The target was lysozyme from Polyphaga.

Target sequence: MSCYPIVCFLFFCQVLAQERLQIVNLDAQCFRCLCYAATKCNLTLGCDGGYCGPYKISKIYWKDAGEVILPDDERERAGAYEDCAISYQCAQRVVLNYIAKYGRDCNDDGVTNCDDFTMINFNGGYQCKATLSRNEAGQSWLERYRLCNPETLL

Starting minibinder: QLEEYEREMESTFSPEMLAVADAIIRRFRRQRKRGMTERQEEFLLEEFGAQAEVLGEDDSAFELFKAYFQALAAAQ

Co-folded model of the target and the binder:
């Protein structure tokens, strides 16, 4: 109750904190801005064009993240990827696993934080340093990310 | 009964929260066709709660949706 709708304890403890690393700088504000950059956190999205849900997760991204599934689901079930990716909570676990695997200083500013995580989510883990401003999709992603302002400090 | 809850949600939820509720109800109905566990039902309620927090809604939105959802699940 005190943790419902409270940020870090309920959300991370129920899904992630008991068994997996917490990631420095991947906090509730960053999670919100990652989905805002992707889709404006549109919680009603299904699958379109090979991407699903509020974090715009591809099947390759999902596989790389360890094929996370909904509670009591089956990994081999047709639709397991889609159903997890369209779920806000399940998709966050996918993102956490992906960032745990690929997180690094993508913009070479000496820290690894949400700026880097948004680059990873747009570019993929292998080529996270690529400039997002090269096309309209990347420009729009970056614009939405900045509007959300996960780095409210200077 | 269900109609009363639906009217109350329509009068008190923001358009964004109504869209979330509708999406979760559609997911519930799809999953029910394959059979649902109690854990899967709990997860959908937790999902609504998490999304209500993102939208800045208070506990009253969650309690109303929970009552509706439990009635919907029982109605089969």
């Amino acid at each position: 109750m005190s943790c419902y709708p409270i940020v870090c304890f309920l959300f991370f403890c129920q899904v992630l904190a008991q068994e997996r690393l917490q990631i420095v700088n991947l906090d509730a504000q960053c999670f919100r801005c990652l989905c805002y950059a992707a889709t404006k956190c549109n919680l009603t999205l299904g699958c379109d064009g090979g991407y699903c849900g509020p974090y715009k997760i591809s099947k390759i991204y999902w596989k790389d993240a360890g094929e996370v599934i909904l509670p009591d689901d089956e990994r081999e079930r047709a639709g397991a990827y889609e159903d997890c990716a369209i779920s806000y909570q399940c998709a966050q676990r996918v993102v956490l696993n992906y960032i745990a695997k690929y997180g690094r200083d993508c913009n070479d500013d000496g820290v690894t934080n949400c700026d880097d995580f948004t680059m990873i989510n747009f570019n993929g883990g292998y080529q996270c340093k690529a400039t997002l401003s090269r096309n309209e999709a990347g420009q729009s992603w970056l614009e939405r990310y900045r509007l959300c302002n996960p780095e409210t400090l200077l | 009964q269900l109609e009363e809850y639906e009217r109350e949600m329509e009068s008190t939820f923001s358009p964004e929260m109504l869209a979330v509720a509708d999406a979760i109800i559609r997911r519930f109905r799809r999953q029910r066709k394959r059979g649902m566990t109690e854990r899967q039902e709990e997860f959908l309620l937790e999902e609504f709660g998490a999304q209500a927090e993102v939208l800045g809604e208070d506990d009253s939105a969650f309690e109303l949706f929970k009552a509706y959802f439990q009635a919907l699940a029982a109605a089969q």

All structures and binding changes described here were computational predictions, and none was checked by measurement.

Step 1 was F43L, and the modelled interface became much less stable. Phe43, in the binder's third helix, had rested against the target's Leu70, Pro71 and Gln89. With leucine, no reliable bound arrangement emerged, which suggested that this patch needed the reach and flat face of an aromatic ring. The starting design remained the parent.

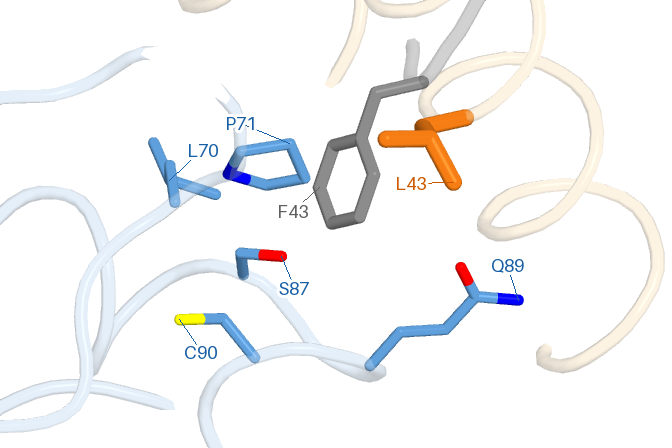
F43L near the target's Leu70, Pro71 and Gln89, with the old side chain in gray, the new one in orange and target residues in blue. Each close-up shows one of several predicted models, with close polar atoms joined by dashes; the discussion ignores those that don't recur across predictions.

Step 2, F43Y, improved predicted affinity. Tyrosine kept the ring against the target's Leu70, Pro71 and Gln89 and added a hydrogen bond to the backbone of Cys90. Its hydroxyl probably supplied a polar anchor at no cost to the packing. This variant became the parent.

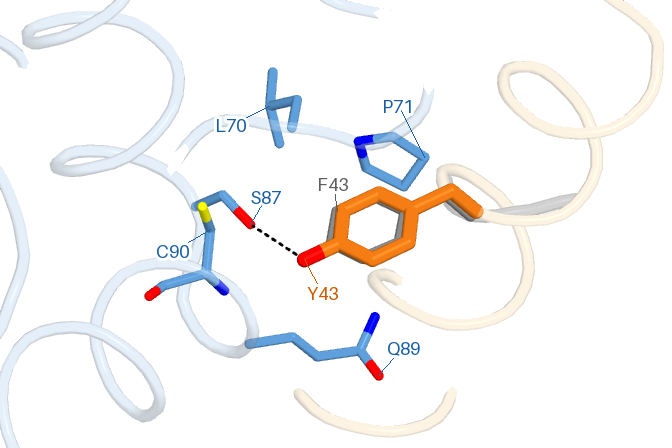
F43Y beside the target's Leu70, Pro71, Gln89 and Cys90.

For step 3, R34Y, the model expected binding to fall sharply. Arg34, in the binder's second helix, had formed a salt bridge with the target's Asp83 while lying against the like-charged Arg77. The tyrosine variant could not be placed on the target with confidence. The salt bridge was apparently worth more than any relief from repulsion, and arginine stayed.

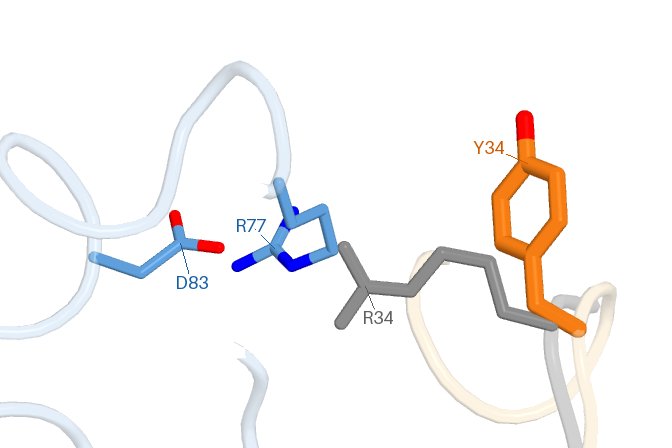
R34Y, laid onto the parent's pose, near the target's Arg77 and Asp83.

In step 4, the predicted affinity of Q51A came out about even with the parent's. Gln51, in the binder's third helix, had leaned on the target's Leu43 and Tyr88. Alanine only grazed Leu43, and the binder's Val54 lost contact with that leucine too. The glutamine seemed to contribute little overall, but the parent was left unchanged.

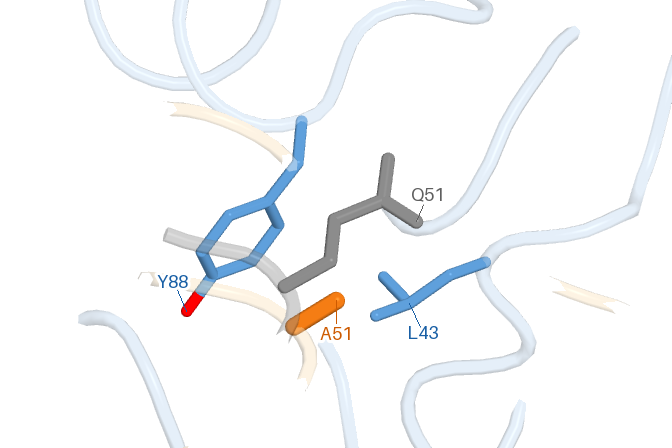
Q51A next to the target's Leu43 and Tyr88.

Scoring Q40F in step 5 suggested far poorer binding. Gln40, early in the binder's third helix, had hydrogen-bonded to the backbone of the target's Pro71 and sat against Asp72. Phenylalanine left the bound position uncertain. A bulky ring with no hydrogen-bond donor was probably a poor match for this polar loop, and the mutation was dropped.

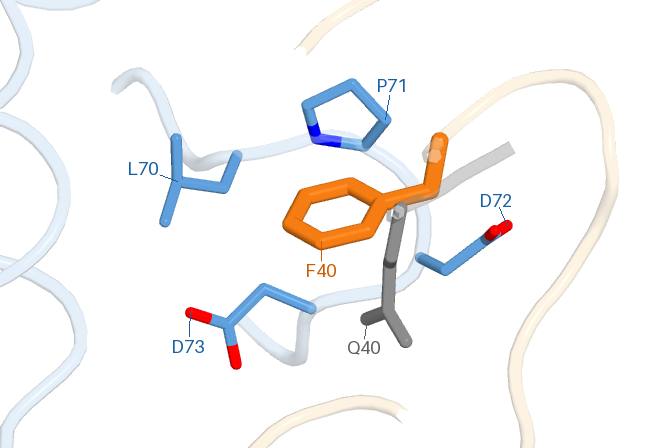
Q40F at the target loop running from Leu70 to Asp73.

The E46L variant of step 6 was predicted to bind worse. Glu46, in the binder's third helix, had only brushed the target's Gln89, whereas Leu46 hydrogen-bonded to it through the binder's backbone. These contacts did not explain the loss, though leucine may have been unsuited to a fairly exposed position. Glutamate was retained.

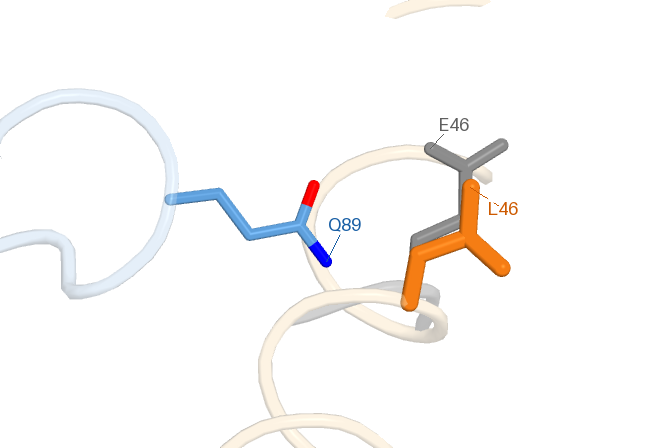
E46L close to the target's Gln89.

After A50S in step 7, the modelled interface was less stable. Ala50, in the binder's third helix, had nestled against the target's Tyr88 and Gln89. Serine still touched Tyr88 but met Gln89 through a hydrogen bond. Elsewhere, the binder's Tyr43 gained packing against the target's Cys90, while its Val54 came off the target's Leu43. The new bond may not have repaid the cost of removing water from a hydroxyl, and alanine stayed.

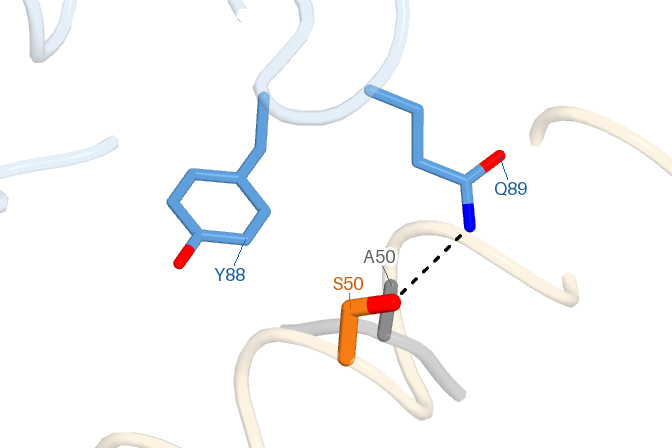
A50S facing the target's Tyr88 and Gln89.

Step 8, Y43M, greatly weakened predicted affinity. The binder's Tyr43 had covered the target's Leu70, Pro71 and Gln89 and bonded to the Cys90 backbone, but methionine yielded no dependable complex. Together with the leucine result, this implied that hydrophobicity alone was insufficient and that the site preferred a rigid ring. Tyrosine was kept.

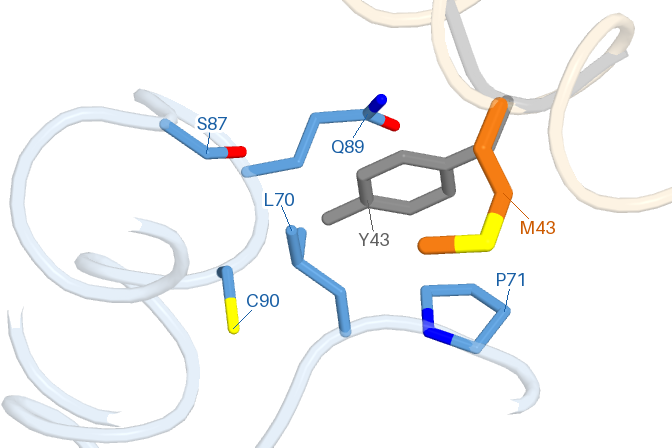
Y43M, overlaid on the parent's pose, near the target's Leu70, Pro71, Gln89 and Cys90.

For V54L in step 9, binding was expected to hold. Val54, in the binder's third helix, had touched the target's Leu43 and Tyr88, with its backbone hydrogen-bonded to Arg32. Leucine lost that bond but extended the packing to Arg32 and Cys41. The gain and loss may have cancelled, and the parent did not change.

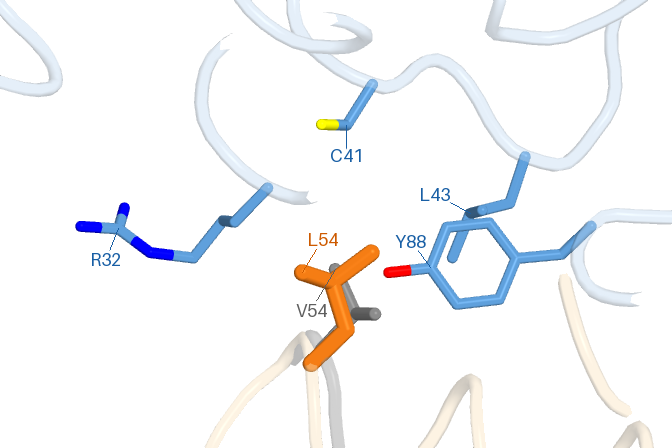
V54L among the target's Arg32, Cys41, Leu43 and Tyr88.

In step 10, the computed affinity of A23F came out ahead of the parent's. Ala23, in the binder's second helix, had scarcely reached the target's Thr44, whereas phenylalanine spread across Leu43, Thr44 and Ile86. The binder's Arg27 also settled against Ile86, although its Glu47 lost a hydrogen bond to the backbone of the target's Gln89. The ring probably buried a largely nonpolar patch that alanine had left open. The new parent carried F43Y+A23F.

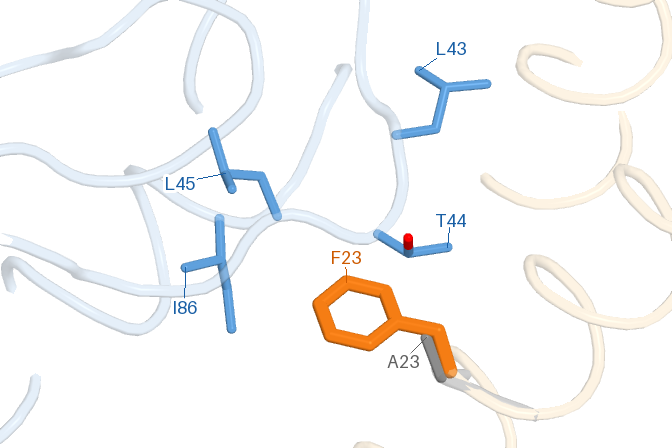
A23F beside the target's Leu43, Thr44, Leu45 and Ile86.

Scoring Q40E in step 11 pointed to much poorer binding. In this parent, the binder's Gln40 hydrogen-bonded to the backbone at the target's Pro71 and Asp72, while glutamate merely lay against Asp72. The binder's Gln51 and Leu55 also lost contact with the target's Tyr88 and Leu43, respectively. Glutamate resembles glutamine in shape but cannot donate to a backbone carbonyl, and its charge probably repelled Asp72. As with phenylalanine, losing the donor seemed costly, and glutamine stayed.

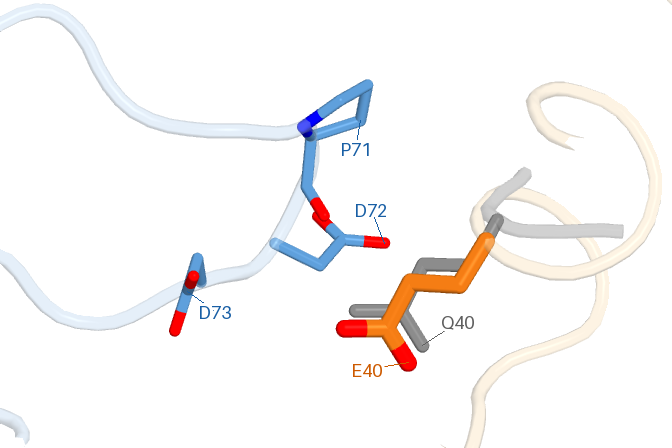
Q40E alongside the target's Pro71, Asp72 and Asp73.

The E47Q variant of step 12 was predicted to bind far worse. Glu47, in the binder's third helix, had hydrogen-bonded to the target's Ser87 and the backbone of Tyr88, and through its own backbone to Gln89. Glutamine still packed against Ser87 and Tyr88 but made none of those bonds. The binder's Arg27 traded packing on Ser87 for a hydrogen bond, and its Gln51 bonded to the backbone of the target's Leu43, without making up the loss. The site appeared to need a carboxylate, a stronger acceptor than an amide, so glutamate was retained.

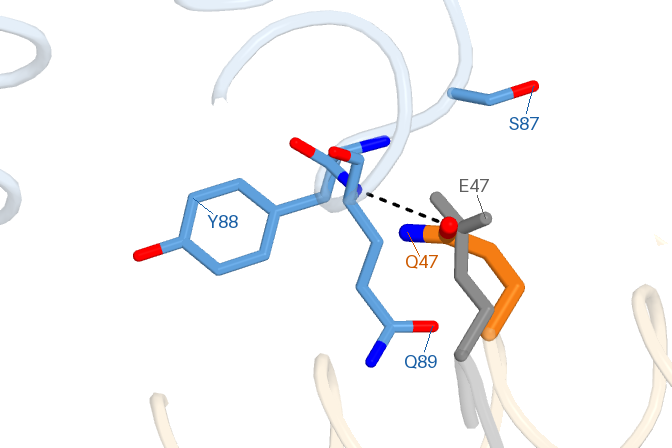
E47Q against the target's Ser87, Tyr88 and Gln89.

With F23Q in step 13, the predicted interface was less stable. The binder's glutamine touched the target's Thr44 and hydrogen-bonded to the Leu43 backbone, but gave up the ring's packing on Leu43 and Ile86. The binder's Arg27 also left Ile86 and its Arg34 lost the salt bridge to the target's Asp83, while Glu47 regained its bond to the Gln89 backbone. Polar contacts seemed a poor substitute for nonpolar burial here, and phenylalanine stayed.

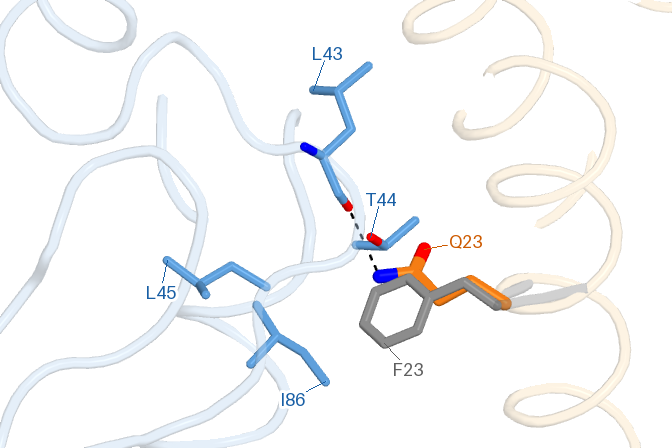
F23Q near the target's Leu43, Thr44 and Ile86.

Step 14, R29D, left predicted affinity essentially as it was. Neither residue at this position in the binder's second helix made lasting contact with the target, which probably explained why a charge reversal mattered so little. The binder's Glu47 recovered its bond to the backbone of the target's Gln89, with no evident benefit. The mutation was not carried forward.

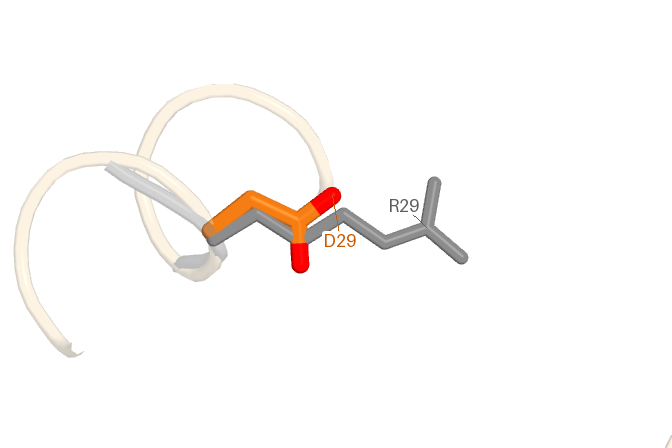
R29D, with no target residue near enough to be drawn.

For E47I in step 15, the model expected a steep fall in binding. An isoleucine side chain could not replace the hydrogen bonds from the binder's Glu47 to the target's Ser87 and Tyr88, and no convincing bound structure was found. Like the glutamine result, this suggested that the carboxylate mattered more than filling the space. The parent stood.

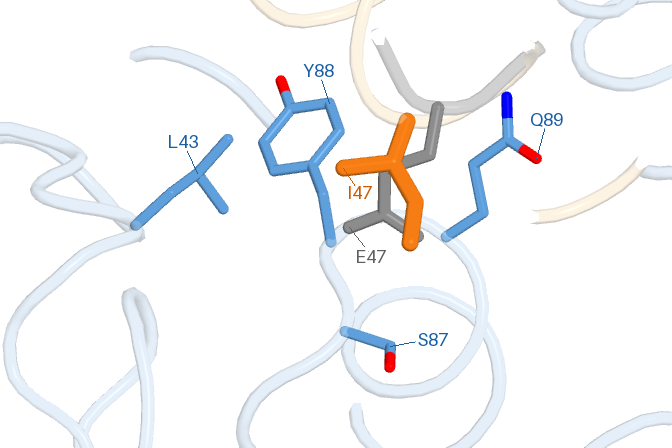
E47I near the target's Leu43, Ser87, Tyr88 and Gln89.

In step 16, the predicted affinity of F23Y came out far behind the parent's. Tyrosine kept the binder's contact with the target's Leu43 and Thr44 but lost Ile86. The binder's Gln51 came off the target's Tyr88, while its Tyr43 gained packing on Cys90 and its Glu47 bonded to the Gln89 backbone. Unlike the hydroxyl at binder position 43, this one found no hydrogen-bond partner and may have pushed the ring off its nonpolar patch. Phenylalanine was kept.

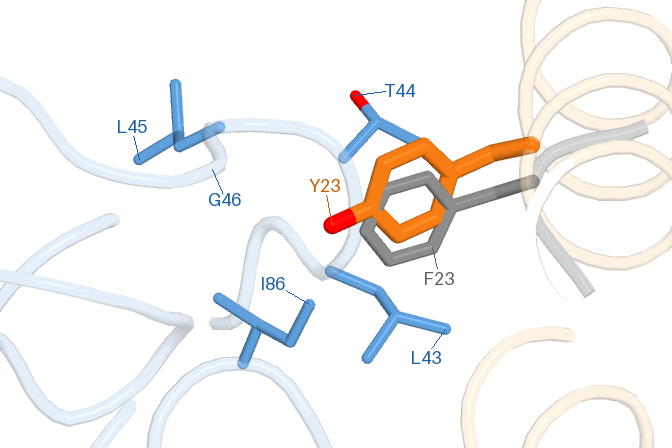
F23Y by the target's Leu43, Thr44, Gly46 and Ile86.

Scoring A19H in step 17 suggested poorer binding. At this position in the binder's second helix, alanine and histidine alike only skimmed the target's Thr44, so the contacts offered no explanation. Histidine's lower helix propensity was one possible cause. Alanine remained.

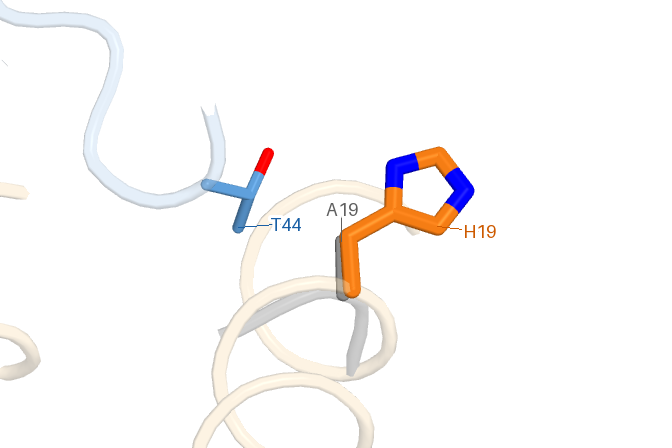
A19H next to the target's Thr44.

The L55F variant of step 18 was modelled as binding worse. Leu55, in the binder's third helix, had rested on the target's Leu43, and phenylalanine did the same. The larger ring reached nothing new, and the reason for the decline was unclear. Leucine was retained.

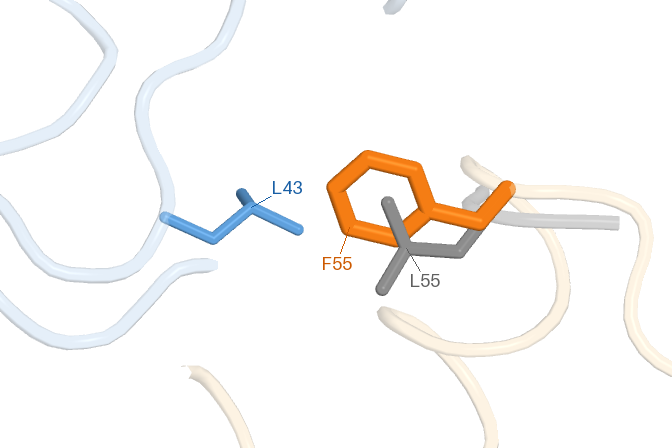
L55F beside the target's Leu43.

Step 19 returned to Q51A, and the modelled interface became more stable. As before, the binder's Gln51 had touched the target's Leu43 and Tyr88, and alanine only grazed Leu43. This time the binder's Val20 and Leu55 also lost contact with that leucine, so the contacts did not account for the gain. The parent differed from that of step 4 only by A23F, so the smaller side chain may have helped once Phe23 was sharing Leu43. The mutation was kept.

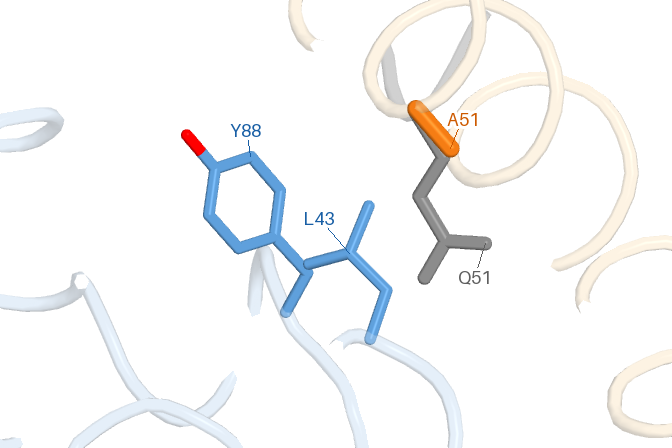
Q51A near the target's Leu43 and Tyr88, in the design carrying Phe23.

The best design overall was A23F+F43Y+Q51A. It was predicted to bind far better than the starting design, and its interface was modelled with confidence.

Final sequence: QLEEYEREMESTFSPEMLAVADFIIRRFRRQRKRGMTERQEEYLLEEFGAAAEVLGEDDSAFELFKAYFQALAAAQ

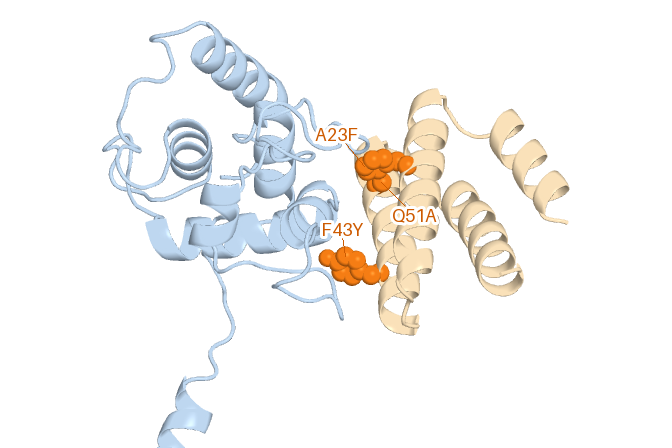
The final complex, with the target in pale blue, the binder in pale orange and the side chains changed from the start as orange spheres.

The predictions favored a binder with two aromatic anchors. Position 43 needed a ring against the target's Leu70, Pro71 and Gln89, preferably tyrosine, which also bonded to the Cys90 backbone. Position 23 did best with phenylalanine, which in the final complex covered the target's Leu43, Thr44, Leu45 and Ile86.

The favored polar residues were equally specific: glutamine at binder position 40 for the backbone of the target's Pro71, glutamate at 47 for Ser87 and the Tyr88 backbone, and arginine at 34 for Asp83. The binder's Arg27 lay against the target's Ile86 and Ser87, and its Thr37 and Arg39 engaged Asp72, though these positions were never varied. Near the target's Tyr88 and Leu43, modest nonpolar side chains were favored, with alanine at binder position 50, alanine at 51 once Phe23 was present, and valine or leucine at 54.

The predictions argued most strongly against leucine or methionine at binder position 43, tyrosine at 23 or 34, an acid or a bulky ring at 40, and loss of the carboxylate at 47. They also disfavored Gln23, Ser50, His19, Leu46 and Phe55 in the binder. An extra hydrogen bond or a larger side chain was not enough in itself, and seemed to help only where it matched the target surface and preserved the surrounding fit.